Editing a minibinder against ribosomal RNA large subunit methyltransferase H

The target was ribosomal RNA large subunit methyltransferase H from an Acidobacteriota bacterium.

Target sequence: MRLRILWVGRTKNTSIRALCTDYAGRLGHFLGCEIIETRDLARSRSLHGQALLSAEAEEIERYLPEGCRMIVLDAAGKQMSSPELARYLEDELTRGTRALTFVIGSPEGLDRRIRERARLRLSLGKMTWTHEMCRVLLLEQLYRAMCIIRNIPYHK

Starting binder sequence: GRTPFEEYVLAQNDLYNAKDDQEALDQLRALPAADAGDPDMAAALALVDRLEAALAEQRRRGGGDDDAEIVDLIYDIKFLLHQALSRFYDRQQ

Computed backbone of the complex, before any changes:
């Protein structure tokens, strides 16, 4: 199974970029792990509101193969413990899922047509995180979940 | 040990971490041509040539980092590499 972590726009904070690279590299020892950054259309095309969300969705959809299994980050989504996330990933591995895609929207959110296609809406908790912090948090939690599956000391 | 395709995956993560467009070009030039039969890989490598020319022209004109042609070339190259990578993984099942 391959993990695909997709988000809108380049990671601008150098410390966040370094942490994302580190956790993606660690994940790569268990599974293929790919970071996908789509074009930042808010700045490049001066778009806002629904027009921005629609254009962002078109860019995201270029990377979504037909029938792909997709999870979106959504603050109102389902919260999971680290063991619950590990069980979710293990179920996907057992069913033979080829690619599992996680999508993080822009600060403006995520178009409904992407959200409604998601197999799961995942929440990282009730607190508000910046979109760049969500990138590193998701990667760290995925790494933690793989350590649980493989019985590697990391989760306490 | 690594296959040429495993080297592409690691290089893609390094490309994500590139600090500027010249470092991105240098990493793209270092990619092995192991799957030159893939049409998206071939197209991506052709766009690397265009990126190099665009960066050279930018330096001659003294242009800034937000050159729209360079930004678009980098995104188009990344998309094509992603498509080729996806097909390689699908074949490895």
């Amino acid at each position: 199974m391959r993990l695909r972590i997709l988000w809108v726009g380049r990671t601008k904070n150098t410390s966040i970029r370094a942490l994302c690279t580190d956790y993606a590299g660690r994940l790569g020892h268990f599974l293929g792990c790919e970071i996908i950054e789509t074009r930042d259309l808010a700045r490049s095309r001066s778009l806002h509101g629904q027009a921005l969300l629609s254009a962002e969705a078109e860019e995201i959809e270029r990377y979504l193969p037909e029938g792909c299994r997709m999870i979106v980050l959504d603050a109102a989504g389902k919260q999971m413990s680290s063991p619950e996330l590990a069980r979710y990933l293990e179920d996907e591995l057992t069913r033979g899922t080829r690619a599992l895609t996680f999508v993080i929207g822009s600060p403006e959110g995520l178009d409904r047509r992407i959200r409604e296609r998601a197999r799961l809406r995942l929440s990282l908790g009730k607190m508000t995180w910046t979109h760049e912090m969500c990138r590193v948090l998701l990667l760290e939690q995925l790494y933690r979940a793989m350590c649980i599956i493989r019985n590697i000391p990391y989760h306490k | 040990g690594r296959t040429p395709f495993e080297e592409y995956v690691l290089a893609q993560n390094d490309l994500y971490n590139a600090k500027d467009d010249q470092e991105a070009l240098d990493q793209l030039r270092a990619l092995p041509a192991a799957d030159a039969g893939d049409p998206d890989m071939a197209a991506a490598l052709a766009l690397v040539d265009r990126l190099e020319a665009a960066l050279a022209e930018q330096r001659r004109r003294g242009g800034g980092d937000d050159d729209a042609e360079i930004v678009d070339l980098i995104y188009d190259i990344k998309f094509l590499l992603h498509q080729a990578l996806s097909r390689f993984y699908d074949r490895q099942q």

Every structure and every change in binding was computed, not measured.

The first design put serine in place of the binder's Tyr16 and leucine in place of both Phe79 and Asp90. Tyr16 had nestled among target Trp7, Thr11, Arg17, Cys20, Ile35 and Glu37, Phe79 had rested on target Arg62 and Tyr63, and Asp90 had made a backbone hydrogen bond with target Arg98. Judged against the incumbent, here the starting binder, the predicted hold was looser. Leu79 kept its partners, but Ser16 and Leu90 only grazed the target. Serine was probably too small to replace the ring.

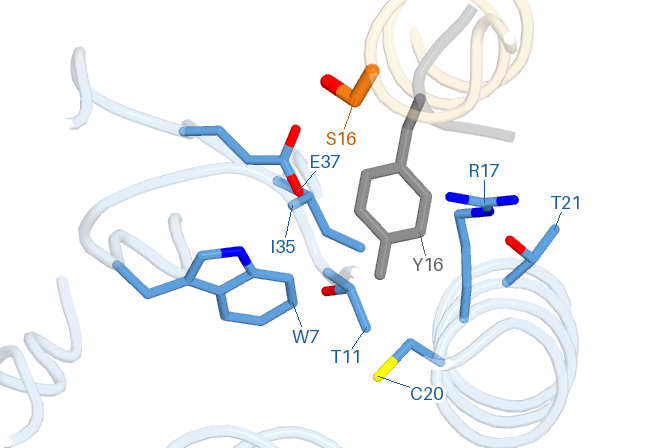
Serine in place of Tyr16 near target Trp7, Thr11 and Arg17, with the old side chain gray, the new one orange and target residues blue. Only one of the repeated predictions is pictured each time, with dashes for its possible hydrogen bonds; the text counts only contacts that most of the models share.

The second design had aspartate in place of Asn17, which lay against target Arg17, tyrosine in place of Lys78, which had no steady partner, and isoleucine in place of Phe79. It was predicted to bind worse than the incumbent. No reliable pose emerged, so contacts could not explain the loss.

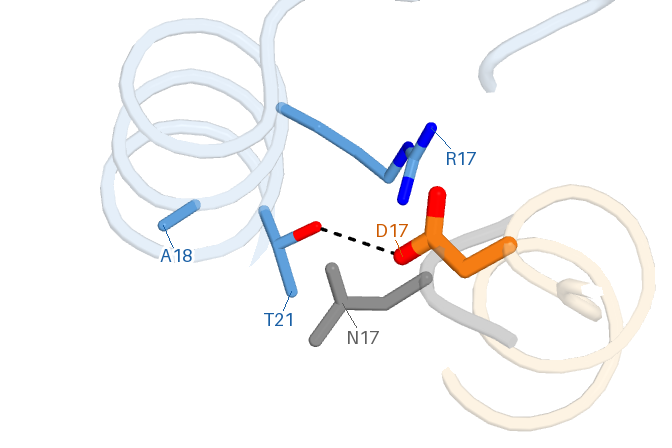
Aspartate in place of Asn17, with target Arg17, Ala18 and Thr21.

The third design had isoleucine in place of Lys78, asparagine in place of Phe79 and methionine in place of Tyr89, which leaned on target Arg2. These edits greatly weakened predicted affinity. The pose was again uncertain, though removing two aromatic rings may have cost packing surface.

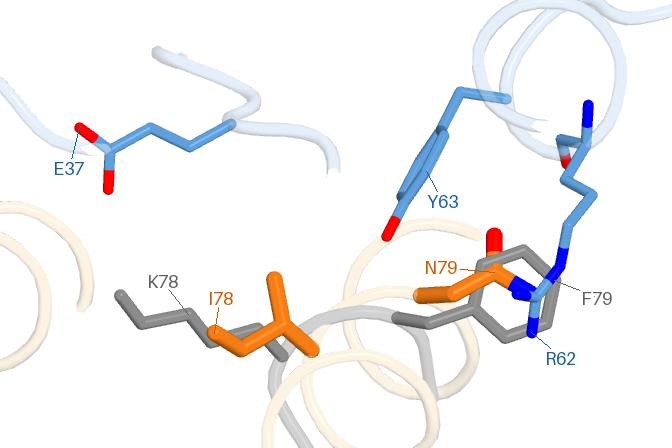
Asparagine in place of Phe79 and isoleucine in place of Lys78, with target Glu37, Arg62 and Tyr63.

The fourth design had glutamate in place of Asp76, tyrosine in place of His82 and tryptophan in place of Tyr89. Asp76 had formed a salt bridge with target Arg39, while His82 had hydrogen-bonded to target Arg4 and Glu34 and touched Tyr63. The modelled interaction roughly matched that of the incumbent, which stayed. Glu76 paired with target Arg62 instead, Tyr82 kept the Arg4 bond and reached Ile36, and Trp89 still met Arg2. Similar chemistry apparently did similar work.

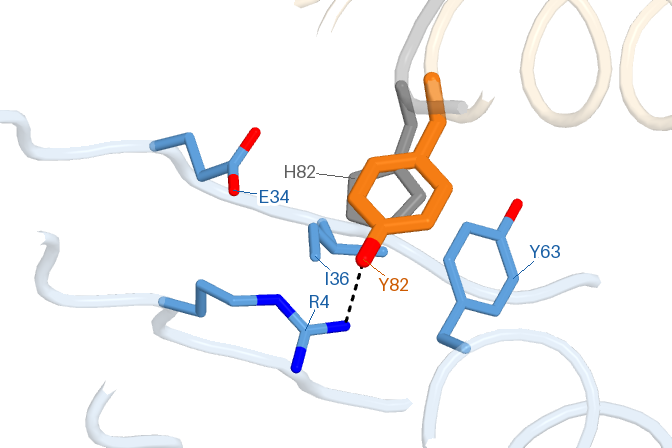
Tyrosine in place of His82, with target Arg4, Glu34, Ile36 and Tyr63.

The fifth design had phenylalanine in place of Tyr16, whose contacts included a hydrogen bond to target Thr11, glutamate in place of Ala18, which brushed target Arg10, and glycine in place of Asp90. Predicted binding strength seemed level with the incumbent's, and the edits were dropped. Phe16 exchanged the tyrosine's contacts for a backbone hydrogen bond with target Arg10, and Gly90 had no steady partner. A salt bridge from Glu18 to target Arg17 may have compensated.

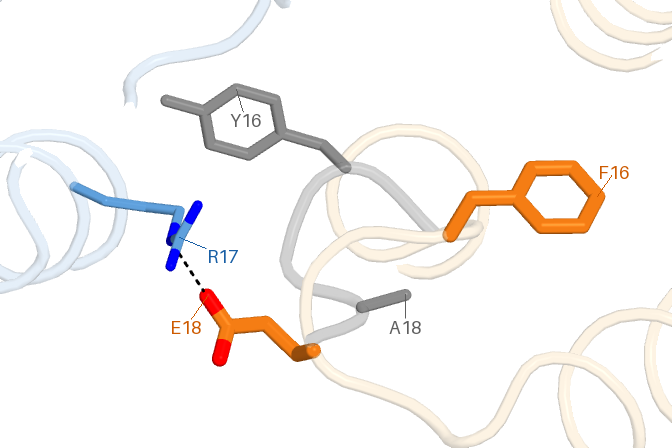
Phenylalanine in place of Tyr16 and glutamate in place of Ala18 near target Arg17, with the old binder laid onto the new pose.

The sixth design had aspartate in place of Asn13, glutamate in place of Ala18 and asparagine in place of Gln93. Asn13 had skimmed target Thr21, Ala24 and Ile35, and Gln93 had rested on target Arg98. The edits were about neutral for predicted affinity and were not kept. The binder shifted, Asp13 sat near the like charge of target Glu37, and Glu18 and Asn93 made only glancing contact. The contacts did not explain why this cost so little.

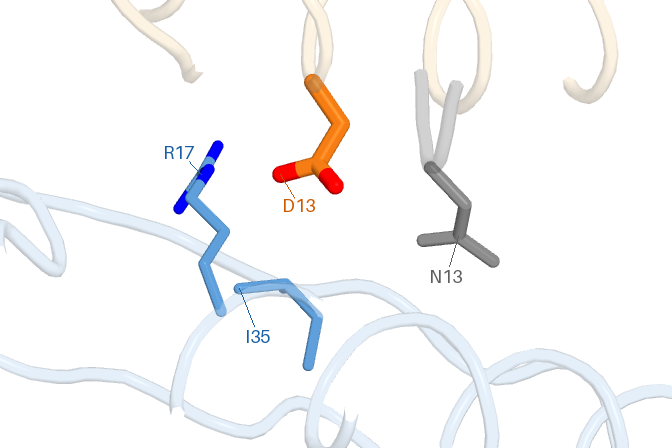
Aspartate in place of Asn13 near target Arg17 and Ile35, with the old binder laid onto the new pose.

The seventh design had tryptophan in place of Tyr16, tyrosine in place of Asn17 and glutamine in place of Tyr75, which lay across target Thr38 and Arg39. Its predicted hold was looser than the incumbent's. In a shifted pose, Tyr17 gained a hydrogen bond to target Glu37, but Trp16 rested only on Arg10 and Gln75 only on Arg39. Tryptophan may have been too bulky for the tyrosine's niche, and glutamine lacked a ring's broad face.

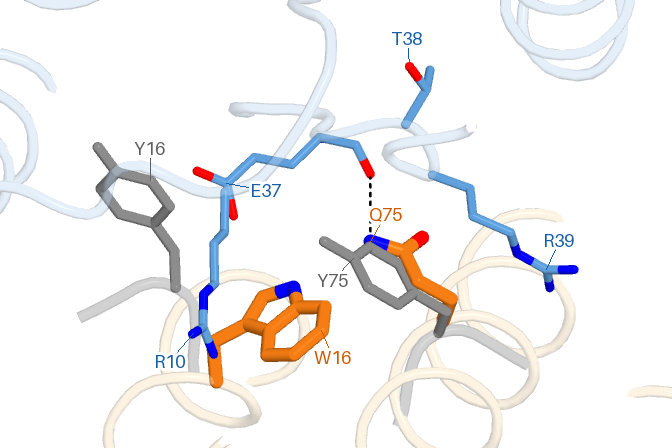
Tryptophan in place of Tyr16 and glutamine in place of Tyr75 near target Arg10, Thr38 and Arg39, with the old binder laid onto the new pose.

The eighth design had histidine in place of Phe79, proline in place of His82 and glutamine in place of Leu85, which touched target Glu34. It came out far worse than the incumbent in predicted binding. There was no dependable pose, but proline was a plausible cause, since it breaks backbone hydrogen bonding within a helix.

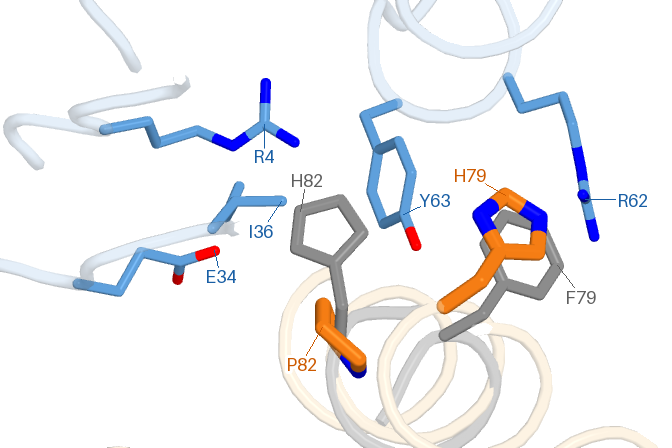
Proline in place of His82 and histidine in place of Phe79, with target Glu34, Arg62 and Tyr63.

The ninth design had asparagine in place of Phe5 and valine in place of Asp20, neither old residue having a steady partner, and phenylalanine in place of Tyr75. The edits improved predicted affinity, and this design became the incumbent. Asn5 settled against target Leu31 and Gly32, Phe75 added target Arg10 to the tyrosine's partners, and Val20 made no steady contact. The binder's unedited Glu6 and Tyr8 now reached target His29 and Arg2, respectively. Closer seating of the first helix may have explained the gain, although no edit was tested alone.

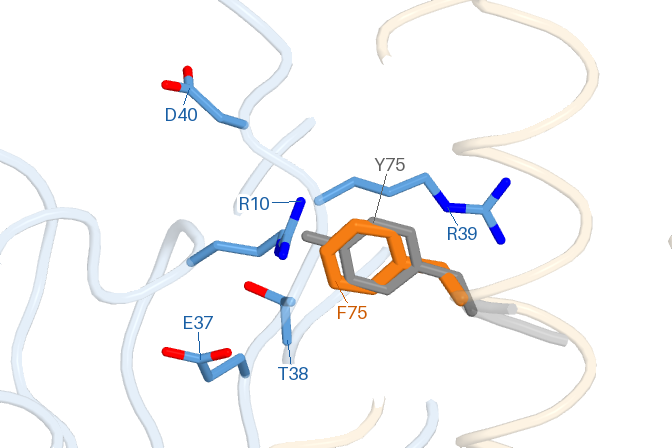
Phenylalanine in place of Tyr75, with target Arg10, Thr38 and Arg39.

The tenth design had tyrosine in place of Gln12, tryptophan in place of Ser86 and aspartate in place of Tyr89. Gln12 had hydrogen-bonded to target Glu34 and Ser86 to target Arg2, which Tyr89 now only grazed. The modelled interaction was much weaker than the new incumbent's. Tyr12 lay along target Glu34 to Ile36, Trp86 met Arg4, Pro65 and Ala99, and Asp89 formed salt bridges with Arg2 and Arg98. However, the binder shifted, losing the Asn5 contacts and the Glu6 hydrogen bond, perhaps displaced by the larger rings.

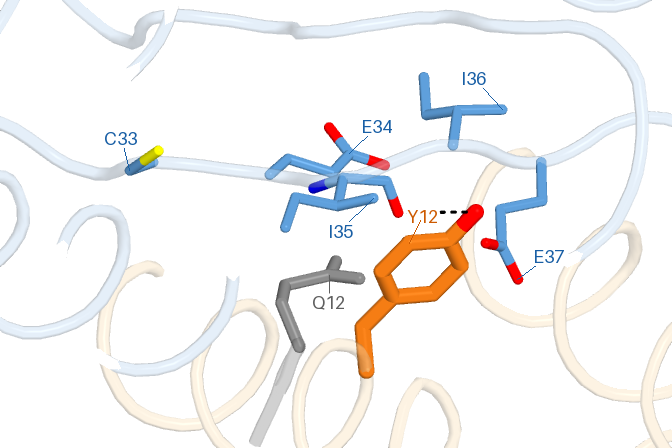
Tyrosine in place of Gln12, with target Glu34, Ile35 and Ile36.

The eleventh design had phenylalanine in place of Val9, leucine in place of Asn13 and valine in place of Phe79. Val9 had fitted against target Gly28, Gly32 and Cys33, and Asn13 had hydrogen-bonded to the backbone of target Thr21. Predicted binding strength seemed lower than the incumbent's. Phe9 spread toward target Ala24 and Gly25, Leu13 touched Thr21 without the bond, and Val79 kept its partners. Binder Gln12 and Tyr16 both lost contacts, suggesting that the added bulk propped up their helix.

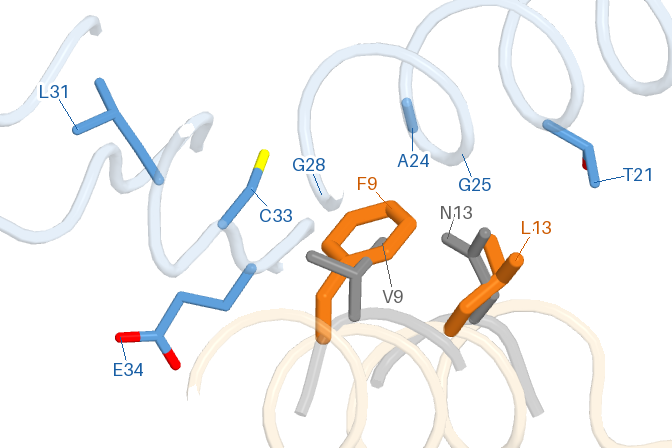
Phenylalanine in place of Val9 and leucine in place of Asn13, with target Thr21, Ala24, Gly28 and Cys33.

The twelfth design had leucine in place of Val9, aspartate in place of Phe75 and leucine in place of Lys78, which now brushed target Tyr63. The edits sharply reduced predicted affinity. With no trustworthy pose, crowding at position 9 and loss of the ring at 75 remained only possible causes.

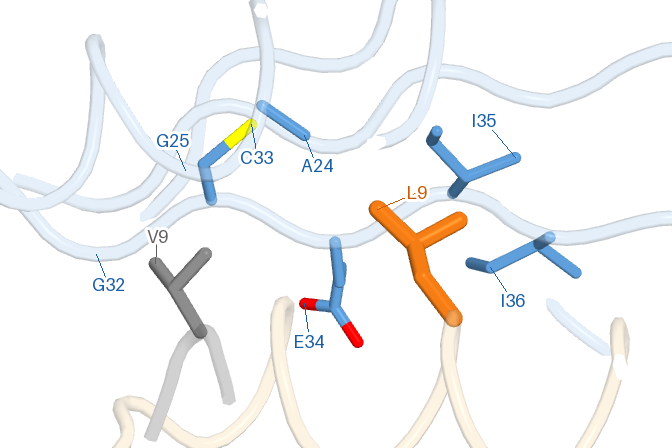
Leucine in place of Val9 near target Ala24, Gly32 and Cys33, with the variant laid onto the earlier design's pose.

The thirteenth design had histidine in place of Asn5, leucine in place of Phe75 and tryptophan in place of Phe79, changing the residues that met target Leu31, Arg39 and Tyr63, respectively. Its predicted hold was far looser than the incumbent's. The binder could not be placed reliably, leaving the cause unresolved.

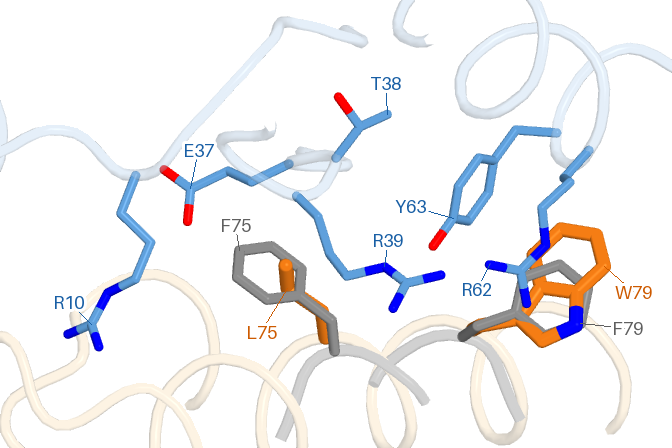
Leucine in place of Phe75 and tryptophan in place of Phe79, with target Thr38, Arg39, Arg62 and Tyr63.

The fourteenth design had glycine in place of Glu6, which hydrogen-bonded to target His29, arginine in place of Val9, and tyrosine in place of His82, then bonded to target Glu34. Predicted binding was far worse than the incumbent's, and the pose was uncertain. Tyr82 had been tolerated earlier, so suspicion fell on helix-loosening glycine and on a long, charged arginine in the valine's tight site.

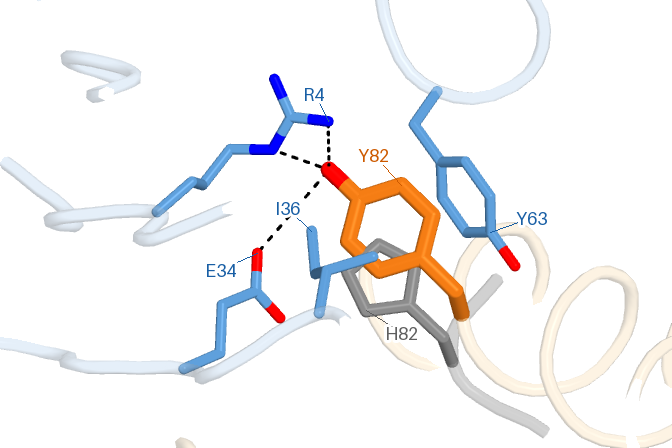
Tyrosine in place of His82, with target Arg4, Glu34, Ile36 and Tyr63.

The fifteenth design had methionine in place of Asn5, asparagine in place of Gln12 and serine in place of Phe79, altering the partners of target Gly32, Glu34 and Arg62, respectively. Predicted affinity weakened greatly. No credible pose was found, although the shorter side chains at 12 and 79 may have fallen short of the target.

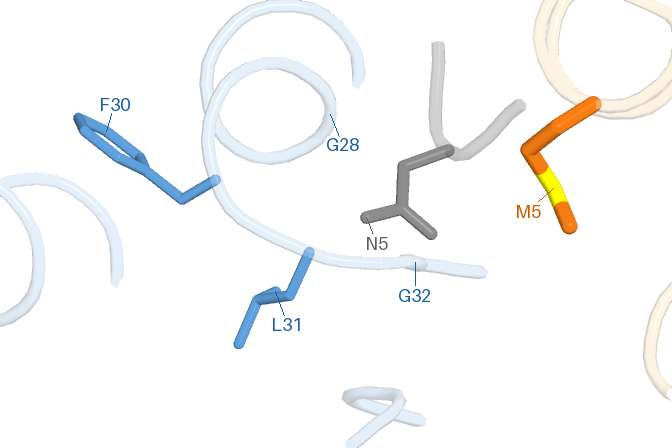
Methionine in place of Asn5 near target Gly28, Leu31 and Gly32, with the variant laid onto the earlier design's pose.

The sixteenth design had methionine in place of Glu6, isoleucine in place of Tyr8 and arginine in place of Lys78. Tyr8 had rested on target Arg2 and hydrogen-bonded to target Glu34. The modelled interaction was weaker than the incumbent's. Arg78 gained a salt bridge with target Glu37 and a hydrogen bond to the Ile35 backbone, but the pose shifted, and Asn5, Met6 and Ile8 had no steady contact. Losing two polar anchors probably loosened the first helix.

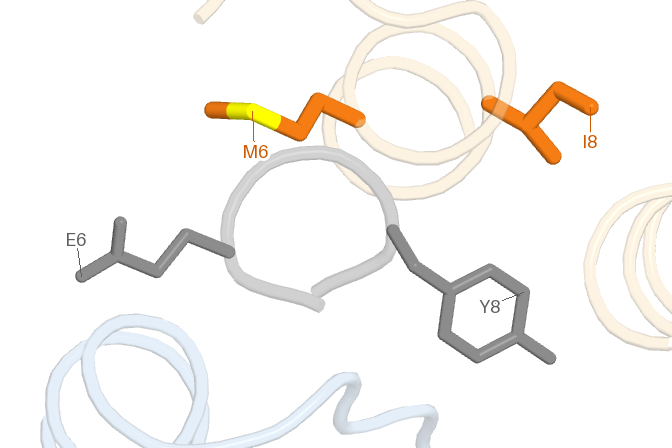
Isoleucine in place of Tyr8 and methionine in place of Glu6, with the old binder laid onto the new pose and no target residue near enough to draw.

The seventeenth design had tyrosine in place of Phe75, histidine in place of Phe79 and aspartate in place of Leu80. The phenylalanines had covered target Arg10, Thr38, Arg39, Arg62 and Tyr63, while Leu80 had no steady partner. Predicted binding strength seemed far higher, and this design became the incumbent. His79 preserved the packing on target Arg62 and Tyr63 and added a hydrogen bond to the Arg62 backbone. Tyr75 lay on Thr38 and Arg39, Asp80 made no steady contact, and binder Val20 now reached target Arg17. A ring that could also hydrogen-bond plausibly helped, as might extra negative charge near an arginine-rich surface. Neither was isolated, and His79 had also appeared in the poorly faring proline design.

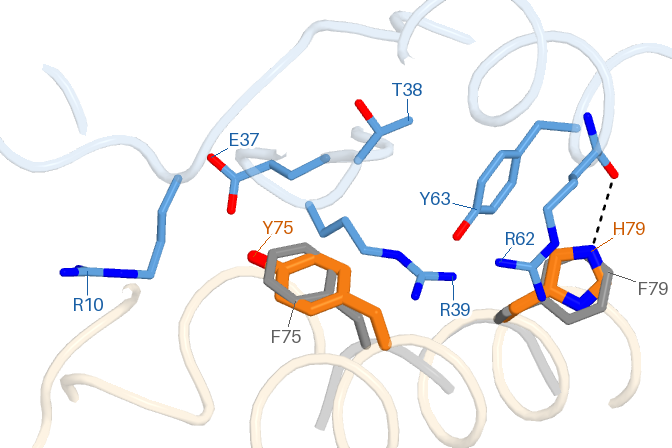
Tyrosine in place of Phe75 and histidine in place of Phe79, with target Thr38, Arg39, Arg62 and Tyr63.

The eighteenth design had aspartate in place of Glu6, valine in place of Tyr8 and lysine in place of Asn13, whose hydrogen bonds had gone to target His29, Glu34 and Thr21, respectively. The edits sharply reduced predicted affinity relative to the incumbent. Asp6 and Val8 had no steady partners, Lys13 only skimmed target Thr21 and Gly25, and Asn5 lost its contacts. Aspartate kept the charge but apparently lacked the reach.

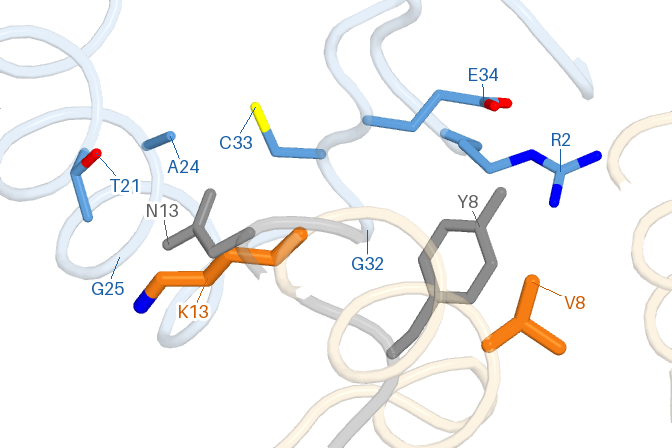
Valine in place of Tyr8 and lysine in place of Asn13, with target Arg2, Thr21, Gly25 and Glu34.

The seventeenth design was therefore the best overall, with a confidently modelled interface and far stronger predicted binding than the start. It carried forward Asn5, Val20, His79 and Asp80, with position 75 restored to tyrosine.

Final binder sequence: GRTPNEEYVLAQNDLYNAKVDQEALDQLRALPAADAGDPDMAAALALVDRLEAALAEQRRRGGGDDDAEIVDLIYDIKHDLHQALSRFYDRQQ

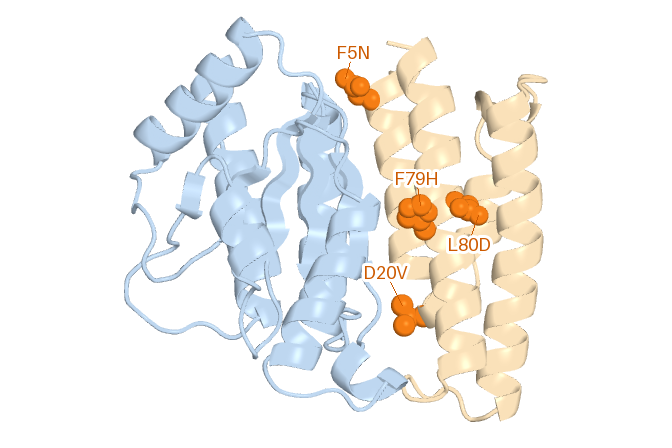
The final complex, with the target pale blue, the binder pale orange and side chains that differ from the start as orange spheres.

The predictions favored a closely seated first helix, with compact Asn5 and Val9 against the target's Gly28 to Cys33 stretch. They favored polar side chains long enough to hydrogen-bond: Glu6 to target His29, Tyr8 and Gln12 to Glu34, and Asn13 and Asn17 to Thr21. Tyr16 suited the niche around target Trp7, Thr11 and Cys20, although a design with phenylalanine there held level.

On the fourth helix, they favored an aromatic ring at 75 over target Thr38 and Arg39, and a modest, hydrogen-bonding ring at 79 against Arg62 and Tyr63. Binder Asp72, Asp76 and Asp90, with Asp65 in a loop, supplied negative charge for the target's arginines. The predictions disfavored designs with extra bulk at 9, shortened or nonpolar replacements at 6 and 8, no ring at 75 or 79, or proline within the helix. Because the edits always came in groups, each of these preferences remained an inference.